Side-chain substitutions in a minibinder against a bacterial ester cyclase

The starting design is a minibinder of 65 residues, with three helices that all rest against its target, a bacterial ester cyclase. Every structure and binding effect described here comes from computation, not from measurement.

Target sequence: MTTQDQRKQRLVAFIRQIWDEGEVDAADGYIAETYTIHHDPGDPWEGKSLDRAGFRERVRTSRAAFPDQRFDIQALFADGDAVVMTWLWNGTHWGDLPGFPATGRAIHMSGATVYMFDSAERLTGHWQVTDRLGVFQQLQRNR

Starting design: GKREMAIQFLKDLQQEIDDTKELLKVDDSPETKEKLETVTDLRNFVKGYFDKGKYDDVLIILQFL

The two are predicted to dock like this:
Amino acid sequence: MTTQDQRKQRLVAFIRQIWDEGEVDAADGYIAETYTIHHDPGDPWEGKSLDRAGFRERVRTSRAAFPDQRFDIQALFADGDAVVMTWLWNGTHWGDLPGFPATGRAIHMSGATVYMFDSAERLTGHWQVTDRLGVFQQLQRNR
Amino acid sequence: GKREMAIQFLKDLQQEIDDTKELLKVDDSPETKEKLETVTDLRNFVKGYFDKGKYDDVLIILQFL
């Protein structure tokens, strides 16, 4: 099994265990001591680095309103120290957001993320684009 | 801190509004008009929380979006 195949498998496990299942305390086994968000327009951490505690809190906060969220991985492309993941995302609006009380209605999002690995096969950061305006439109329509 | 993050987000939204206005000059489509309305609505929504000093609420919205 190639290093690229190993990185793809590790990324899938990370997405399933940490983001889909919300096993946030397990994140430290996947990420490096410092995790950098290189590009993620709209994310308050864009251009900044998180330690492991900060990364865990980011996942916890992001999942809070959508505890049943799931990524549907569309494609994985590995090259060098990076894996590109294209994805669909689905969740149910079960928790309150500021200005958007829970509606119980489905929310859909899509995007593409480049994840970077170090030589110990730990995730060091990402570069991401997603349809944030589309999510905002859905929240507004569902109010 | 949190206030400075919120300020940067509001600046980014204003830039997106300005860019979409420029696009509208050469692409007068329903899609471009809807984008301008949506970004403007989001900016005004976030500005409302910012003006009230509710920076934690701004960051919660941004982290999800």

On helix 1, binder Met5 and Phe9 meet the target segment from Gly42 to Lys48. Helix 2 runs along the target helix bearing Leu133, Phe136 and Gln137 and reaches the loop at Pro98. Helix 3 lies between target Pro44 and Pro98, placing binder Phe64 among target Phe66, Trp89, Leu97 and Val135.

The first mutant, L59A, shortens a helix 3 leucine that touches target Pro44. It is predicted to be neutral, and the starting design remains the running best. Alanine still reaches Pro44, and binder Phe64 adds a contact with target Met109, so leucine's extra carbons seem dispensable.

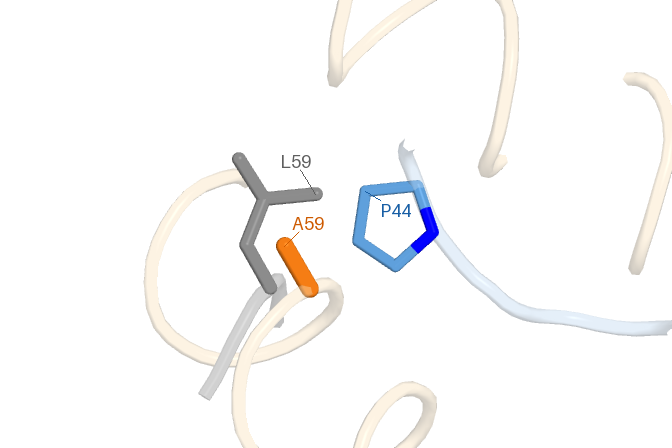
L59A beside target Pro44, with the old side chain in gray, the new one in orange and the target in blue. Each close-up shows one of several predicted models, with close polar atoms joined by dashes; the description keeps to bonds found in a majority of the models.

D41V replaces a helix 2 aspartate that only grazes target Phe136 and Gln140. The mutant scores below the starting design. It yields no reliable model of the complex, so contacts cannot explain the loss, though valine's low preference for helices may contribute.

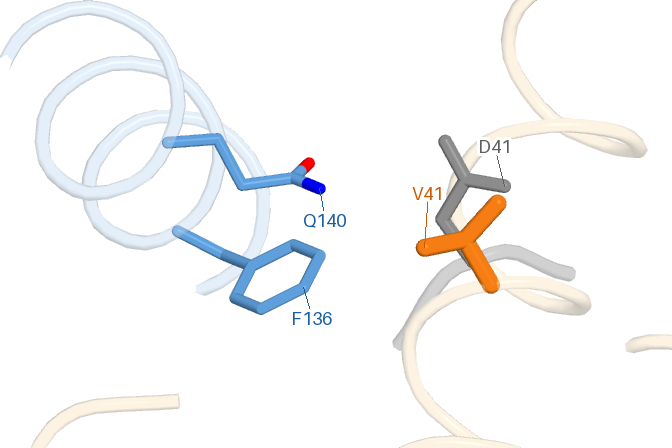
D41V near target Phe136 and Gln140.

D57G removes a helix 3 side chain that rests on target Pro98. The substitution is predicted to be deleterious. The binder's placement becomes uncertain; glycine may both give up the proline contact and loosen the helix.

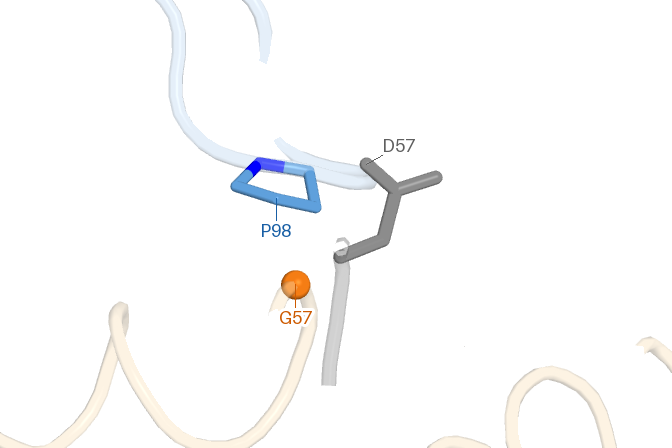
D57G beside target Pro98.

L62M changes a helix 3 leucine that lies against target Pro44 and hydrogen-bonds through its backbone to target Arg132. It is predicted to strengthen binding and becomes the running best. Methionine keeps both interactions, which leaves the gain unexplained, although its flexible, unbranched chain may fit the target loop more comfortably.

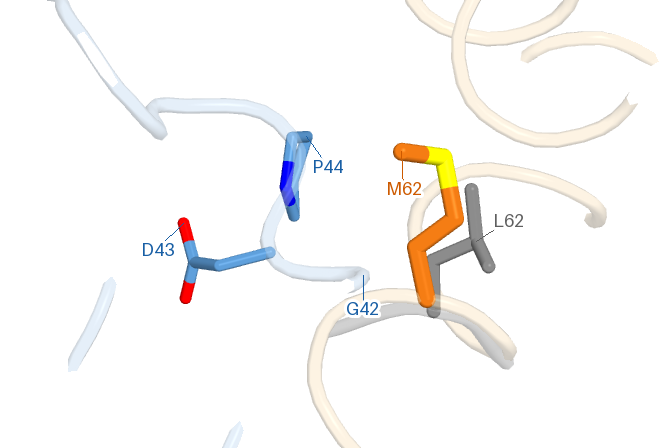
L62M with target Gly42, Asp43 and Pro44.

F64L, made on the L62M design, replaces a helix 3 ring that in this model touches target Phe66 and Leu97. The predicted effect is neutral, and Phe64 stays. Leucine holds both contacts and also reaches target Val135 and Leu139, suggesting that this hydrophobic pocket does not require an aromatic ring.

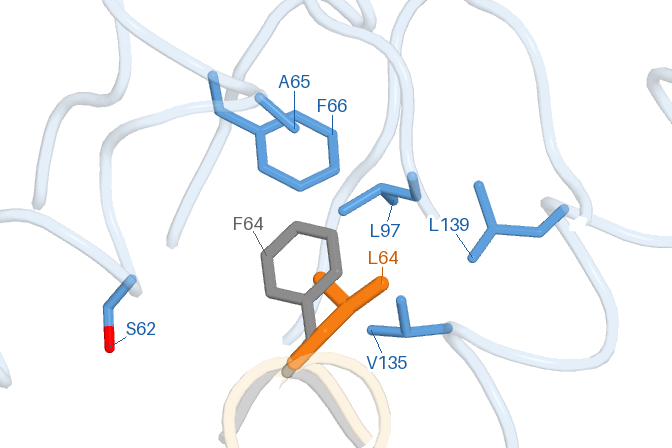
F64L among target Phe66, Leu97, Val135 and Leu139.

Y49F takes the hydroxyl off a helix 2 tyrosine that sits on target Pro98 and hydrogen-bonds to the backbone of target Gly99. The mutant scores above the running best, which becomes Y49F+L62M. The ring stays on Pro98 without the hydrogen bond. That bond may not have repaid the cost of taking the hydroxyl out of water.

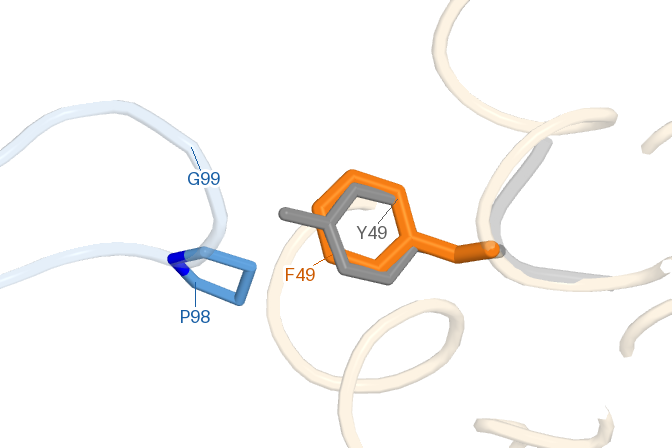
Y49F beside target Pro98 and Gly99.

M62Y puts a phenol ring in place of the methionine, which now touches target Gly42 and Pro44 and keeps its backbone bond to Arg132. It is predicted to weaken binding greatly. No dependable bound arrangement emerges, but a plausible cause is that the rigid ring is too bulky beside the target loop.

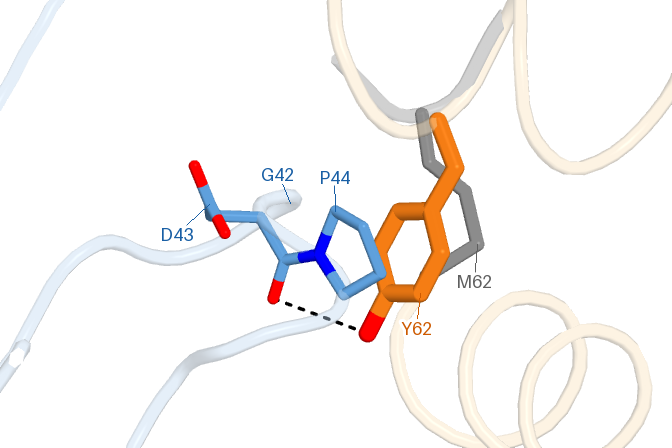
M62Y with target Gly42, Asp43 and Pro44.

T38N alters a helix 2 threonine that contacts target Leu133 and Gln137 and hydrogen-bonds to the latter. It scores below the running best. Asparagine preserves these interactions, while binder Leu42 gains target Leu133 and binder Asp41 loses target Phe136. The contacts offer no clear cause; threonine's compact shape may simply fit better.

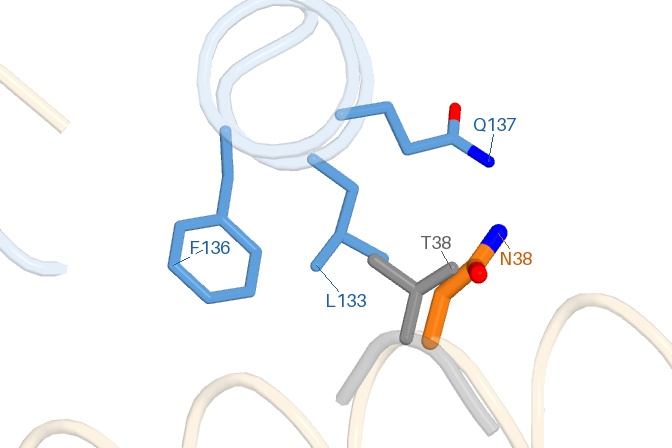
T38N against target Leu133, Phe136 and Gln137.

F9I exchanges the helix 1 ring lying on target Gly42 for a smaller, branched side chain. The substitution is predicted to be strongly beneficial, making F9I+Y49F+L62M the running best. Ile9 touches target Pro44 instead, and helix 3 resettles: binder Ile60 gains target Thr61, and binder Ile61 trades target Pro98 for Leu97 and Phe100. Binder Gln63 lets go of target Thr61, and binder Asp41 of target Phe136. Removing the ring may allow the whole binder to seat better.

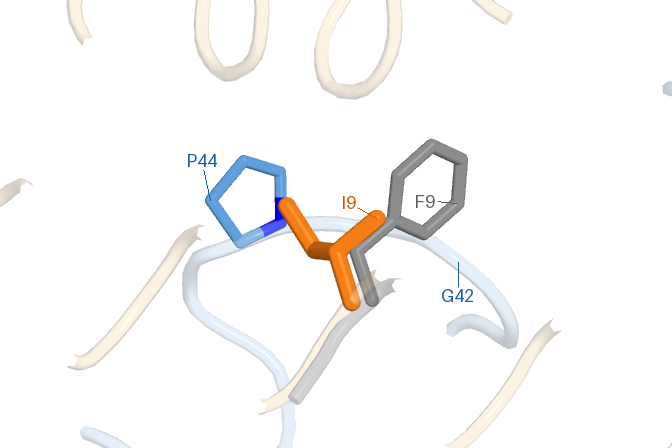
F9I beside target Gly42 and Pro44.

M62W introduces the largest aromatic side chain where methionine meets target Gly42 and Pro44. The mutant scores far below the running best. Tryptophan touches Gly42 and makes a backbone hydrogen bond to target Arg132, but leaves Pro44. Binder Ile60 loses target Thr61, binder Ile61 slips from target Leu97 back to Pro98, and binder Glu34 loses its hydrogen bond to target Gln137. The bulk appears to undo part of the new seating.

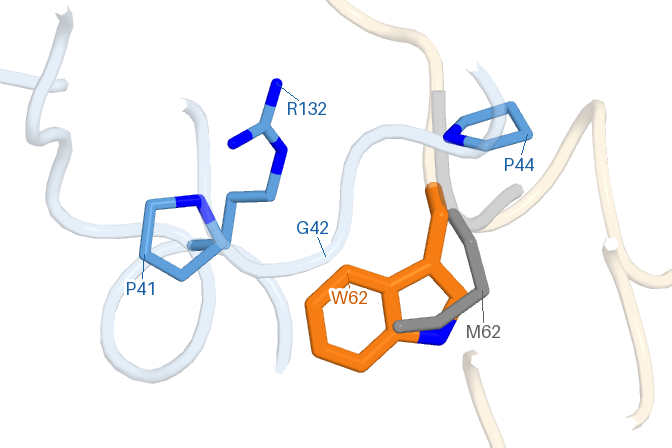
M62W with target Pro41, Gly42, Pro44 and Arg132.

M62F tries a plain phenyl ring at the same spot against target Gly42 and Pro44. It is predicted to be strongly deleterious. The ring turns to target Phe136, with the backbone bonded to Arg132, and binder Ile9 loses target Pro44. A new salt bridge from binder Glu34 to target Arg141 does not compensate. Since tyrosine, tryptophan and phenylalanine all fare badly, ring bulk is the likely shared problem.

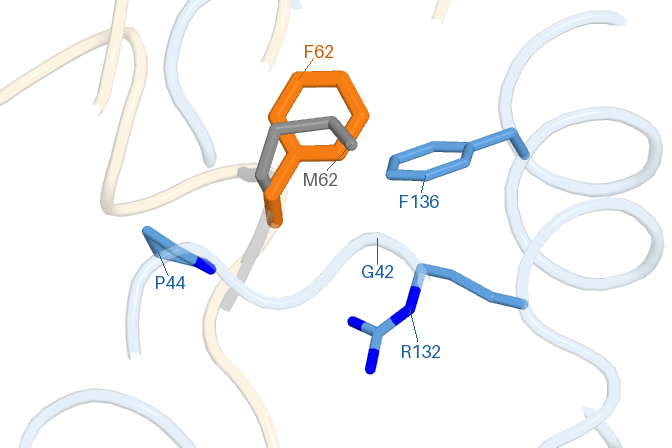
M62F with target Gly42, Pro44, Arg132 and Phe136.

F45E places a charge on helix 2, where phenylalanine contacts target Gly99, Phe100 and Phe136. It scores about level with the running best and is not kept. Glutamate retains Phe136 and forms a salt bridge with target Arg143. Binder Thr38 and Asp41 also gain Phe136, and Asp41 hydrogen-bonds to target Gln140. These additions may offset the lost loop contacts.

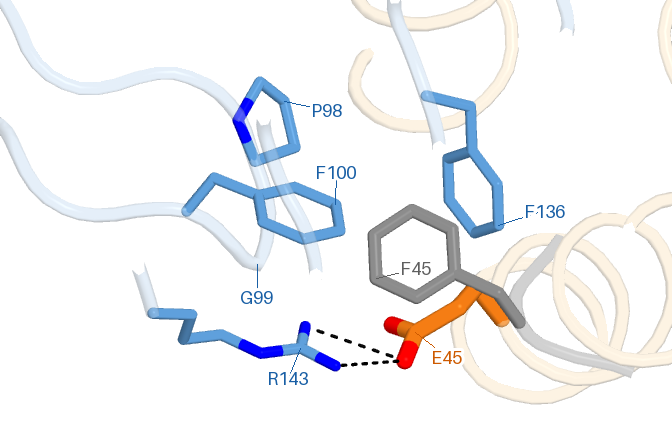
F45E among target Gly99, Phe100, Phe136 and Arg143.

T38W enlarges the threonine that touches target Leu133 and hydrogen-bonds to Gln137. Predicted binding is much weaker. Tryptophan lies across target Phe136, Gln137 and Gln140, but neither it nor binder Glu34 hydrogen-bonds to Gln137, and binder Val39 loses target Leu133. The large ring probably disturbs the close fit between the two helices.

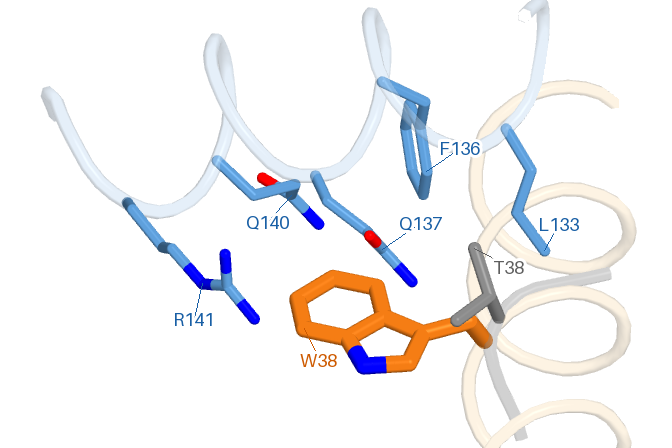
T38W against target Leu133, Phe136, Gln137 and Gln140.

E31Y changes a helix 2 glutamate that has no lasting contact with the target. It is predicted to be neutral and is not carried forward. Tyrosine finds no stable partner either, as expected for a position outside the interface, although binder Leu65 gains a backbone hydrogen bond to target Thr130.

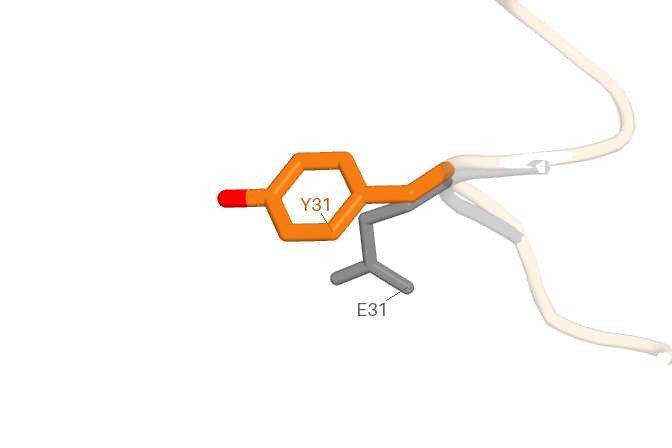
E31Y, with no target residue near enough to be drawn.

F49L swaps the ring resting on target Pro98 for an aliphatic side chain. The mutant scores about the same as the running best, so Phe49 remains. Leucine only brushes Pro98, binder Ile61 loses target Phe100, and binder Asp41 gains a hydrogen bond to target Gln140. This suggests that Y49F owed its benefit to losing the hydroxyl, with the ring itself mattering little.

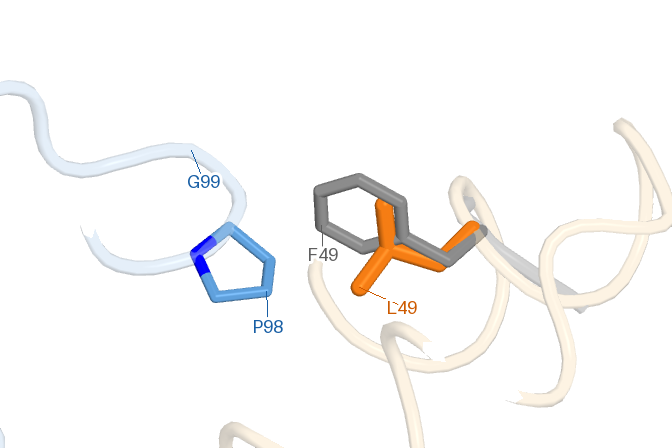
F49L beside target Pro98 and Gly99.

M5I substitutes a helix 1 methionine that spans target Pro44, Trp45 and Lys48. Predicted binding is essentially unchanged, and Met5 is retained. Isoleucine keeps Pro44 and Lys48 but misses Trp45, while the backbone of binder Leu65 bonds to target Thr130. The Trp45 contact seems to contribute little.

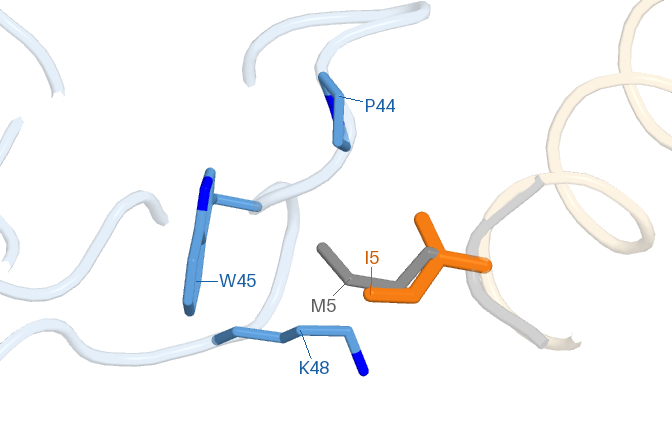
M5I with target Pro44, Trp45 and Lys48.

F64Y adds a hydroxyl to the ring now surrounded by target Phe66, Trp89, Leu97, Met109 and Val135. It is predicted to weaken binding. Tyrosine hydrogen-bonds to the target backbone at Thr61, Ala64 and Ala65 and keeps Phe66 and Leu97, but leaves Trp89, Met109 and Val135. Satisfying the hydroxyl apparently draws the ring away from more valuable hydrophobic contacts.

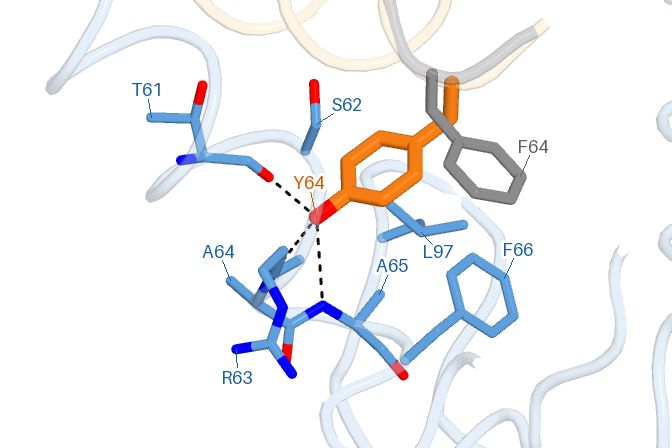
F64Y among target Thr61, Ser62, Ala64, Ala65, Phe66 and Leu97.

F64W puts a larger ring in place of that same phenylalanine in its hydrophobic pocket. The mutant scores far below the running best. Tryptophan keeps target Phe66, Trp89 and Val135 and hydrogen-bonds to the backbone of target Ser62, but loses Leu97 and Met109. Given that leucine is tolerated, the pocket seems to prefer a wholly nonpolar side chain no larger than phenylalanine.

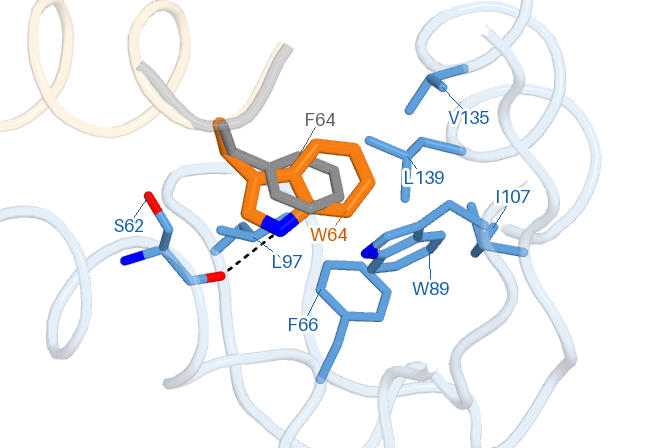
F64W among target Ser62, Phe66, Trp89, Leu97 and Val135.

L65Y changes the binder's C-terminal leucine, which nestles against target Arg132, Val135 and Phe136. The substitution is predicted to be highly deleterious. Tyrosine moves to target Phe71 and Met109, while binder Ile60 loses target Thr61 and binder Ile61 loses target Leu97 and Phe100. Accommodating the ring elsewhere probably pulls helix 3 out of place.

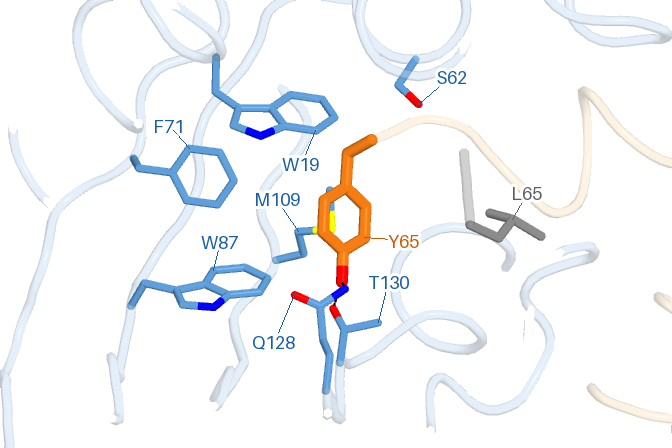
L65Y, with the old binder laid onto the new pose, near target Phe71, Trp87, Met109 and Thr130.

The best design overall is F9I+Y49F+L62M, which scores far above the starting design and has a confidently predicted interface.

Final design: GKREMAIQILKDLQQEIDDTKELLKVDDSPETKEKLETVTDLRNFVKGFFDKGKYDDVLIIMQFL

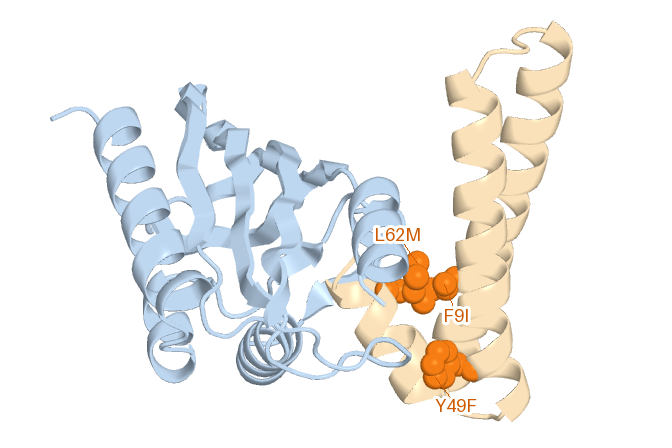
The final complex, with the target in pale blue, the binder in pale orange and the side chains of F9I+Y49F+L62M as orange spheres.

The predictions favor a largely hydrophobic interface of moderately sized side chains, centered on the binder's C-terminal end. Binder position 64 suits phenylalanine or leucine in the pocket around target Phe66, Leu97 and Val135. Position 62 does best with methionine against target Gly42 and Pro44, and position 65 prefers leucine to tyrosine beside target Val135 and Phe136. Aspartate is favored over glycine at position 57, next to target Pro98.

On the binder's other helices, the predictions favor isoleucine over phenylalanine at position 9 by target Pro44, threonine at 38 against target Leu133 and Gln137, aspartate over valine at 41, and a nonpolar residue at 49 by target Pro98. Binder positions 5, 31, 45 and 59 tolerate the substitutions tried. The main things to avoid are aromatic rings at 62, tryptophan at 38 or 64, and tyrosine at 64 or 65. In the pocket around binder Phe64 especially, the predictions favor a close nonpolar fit over added hydrogen bonds.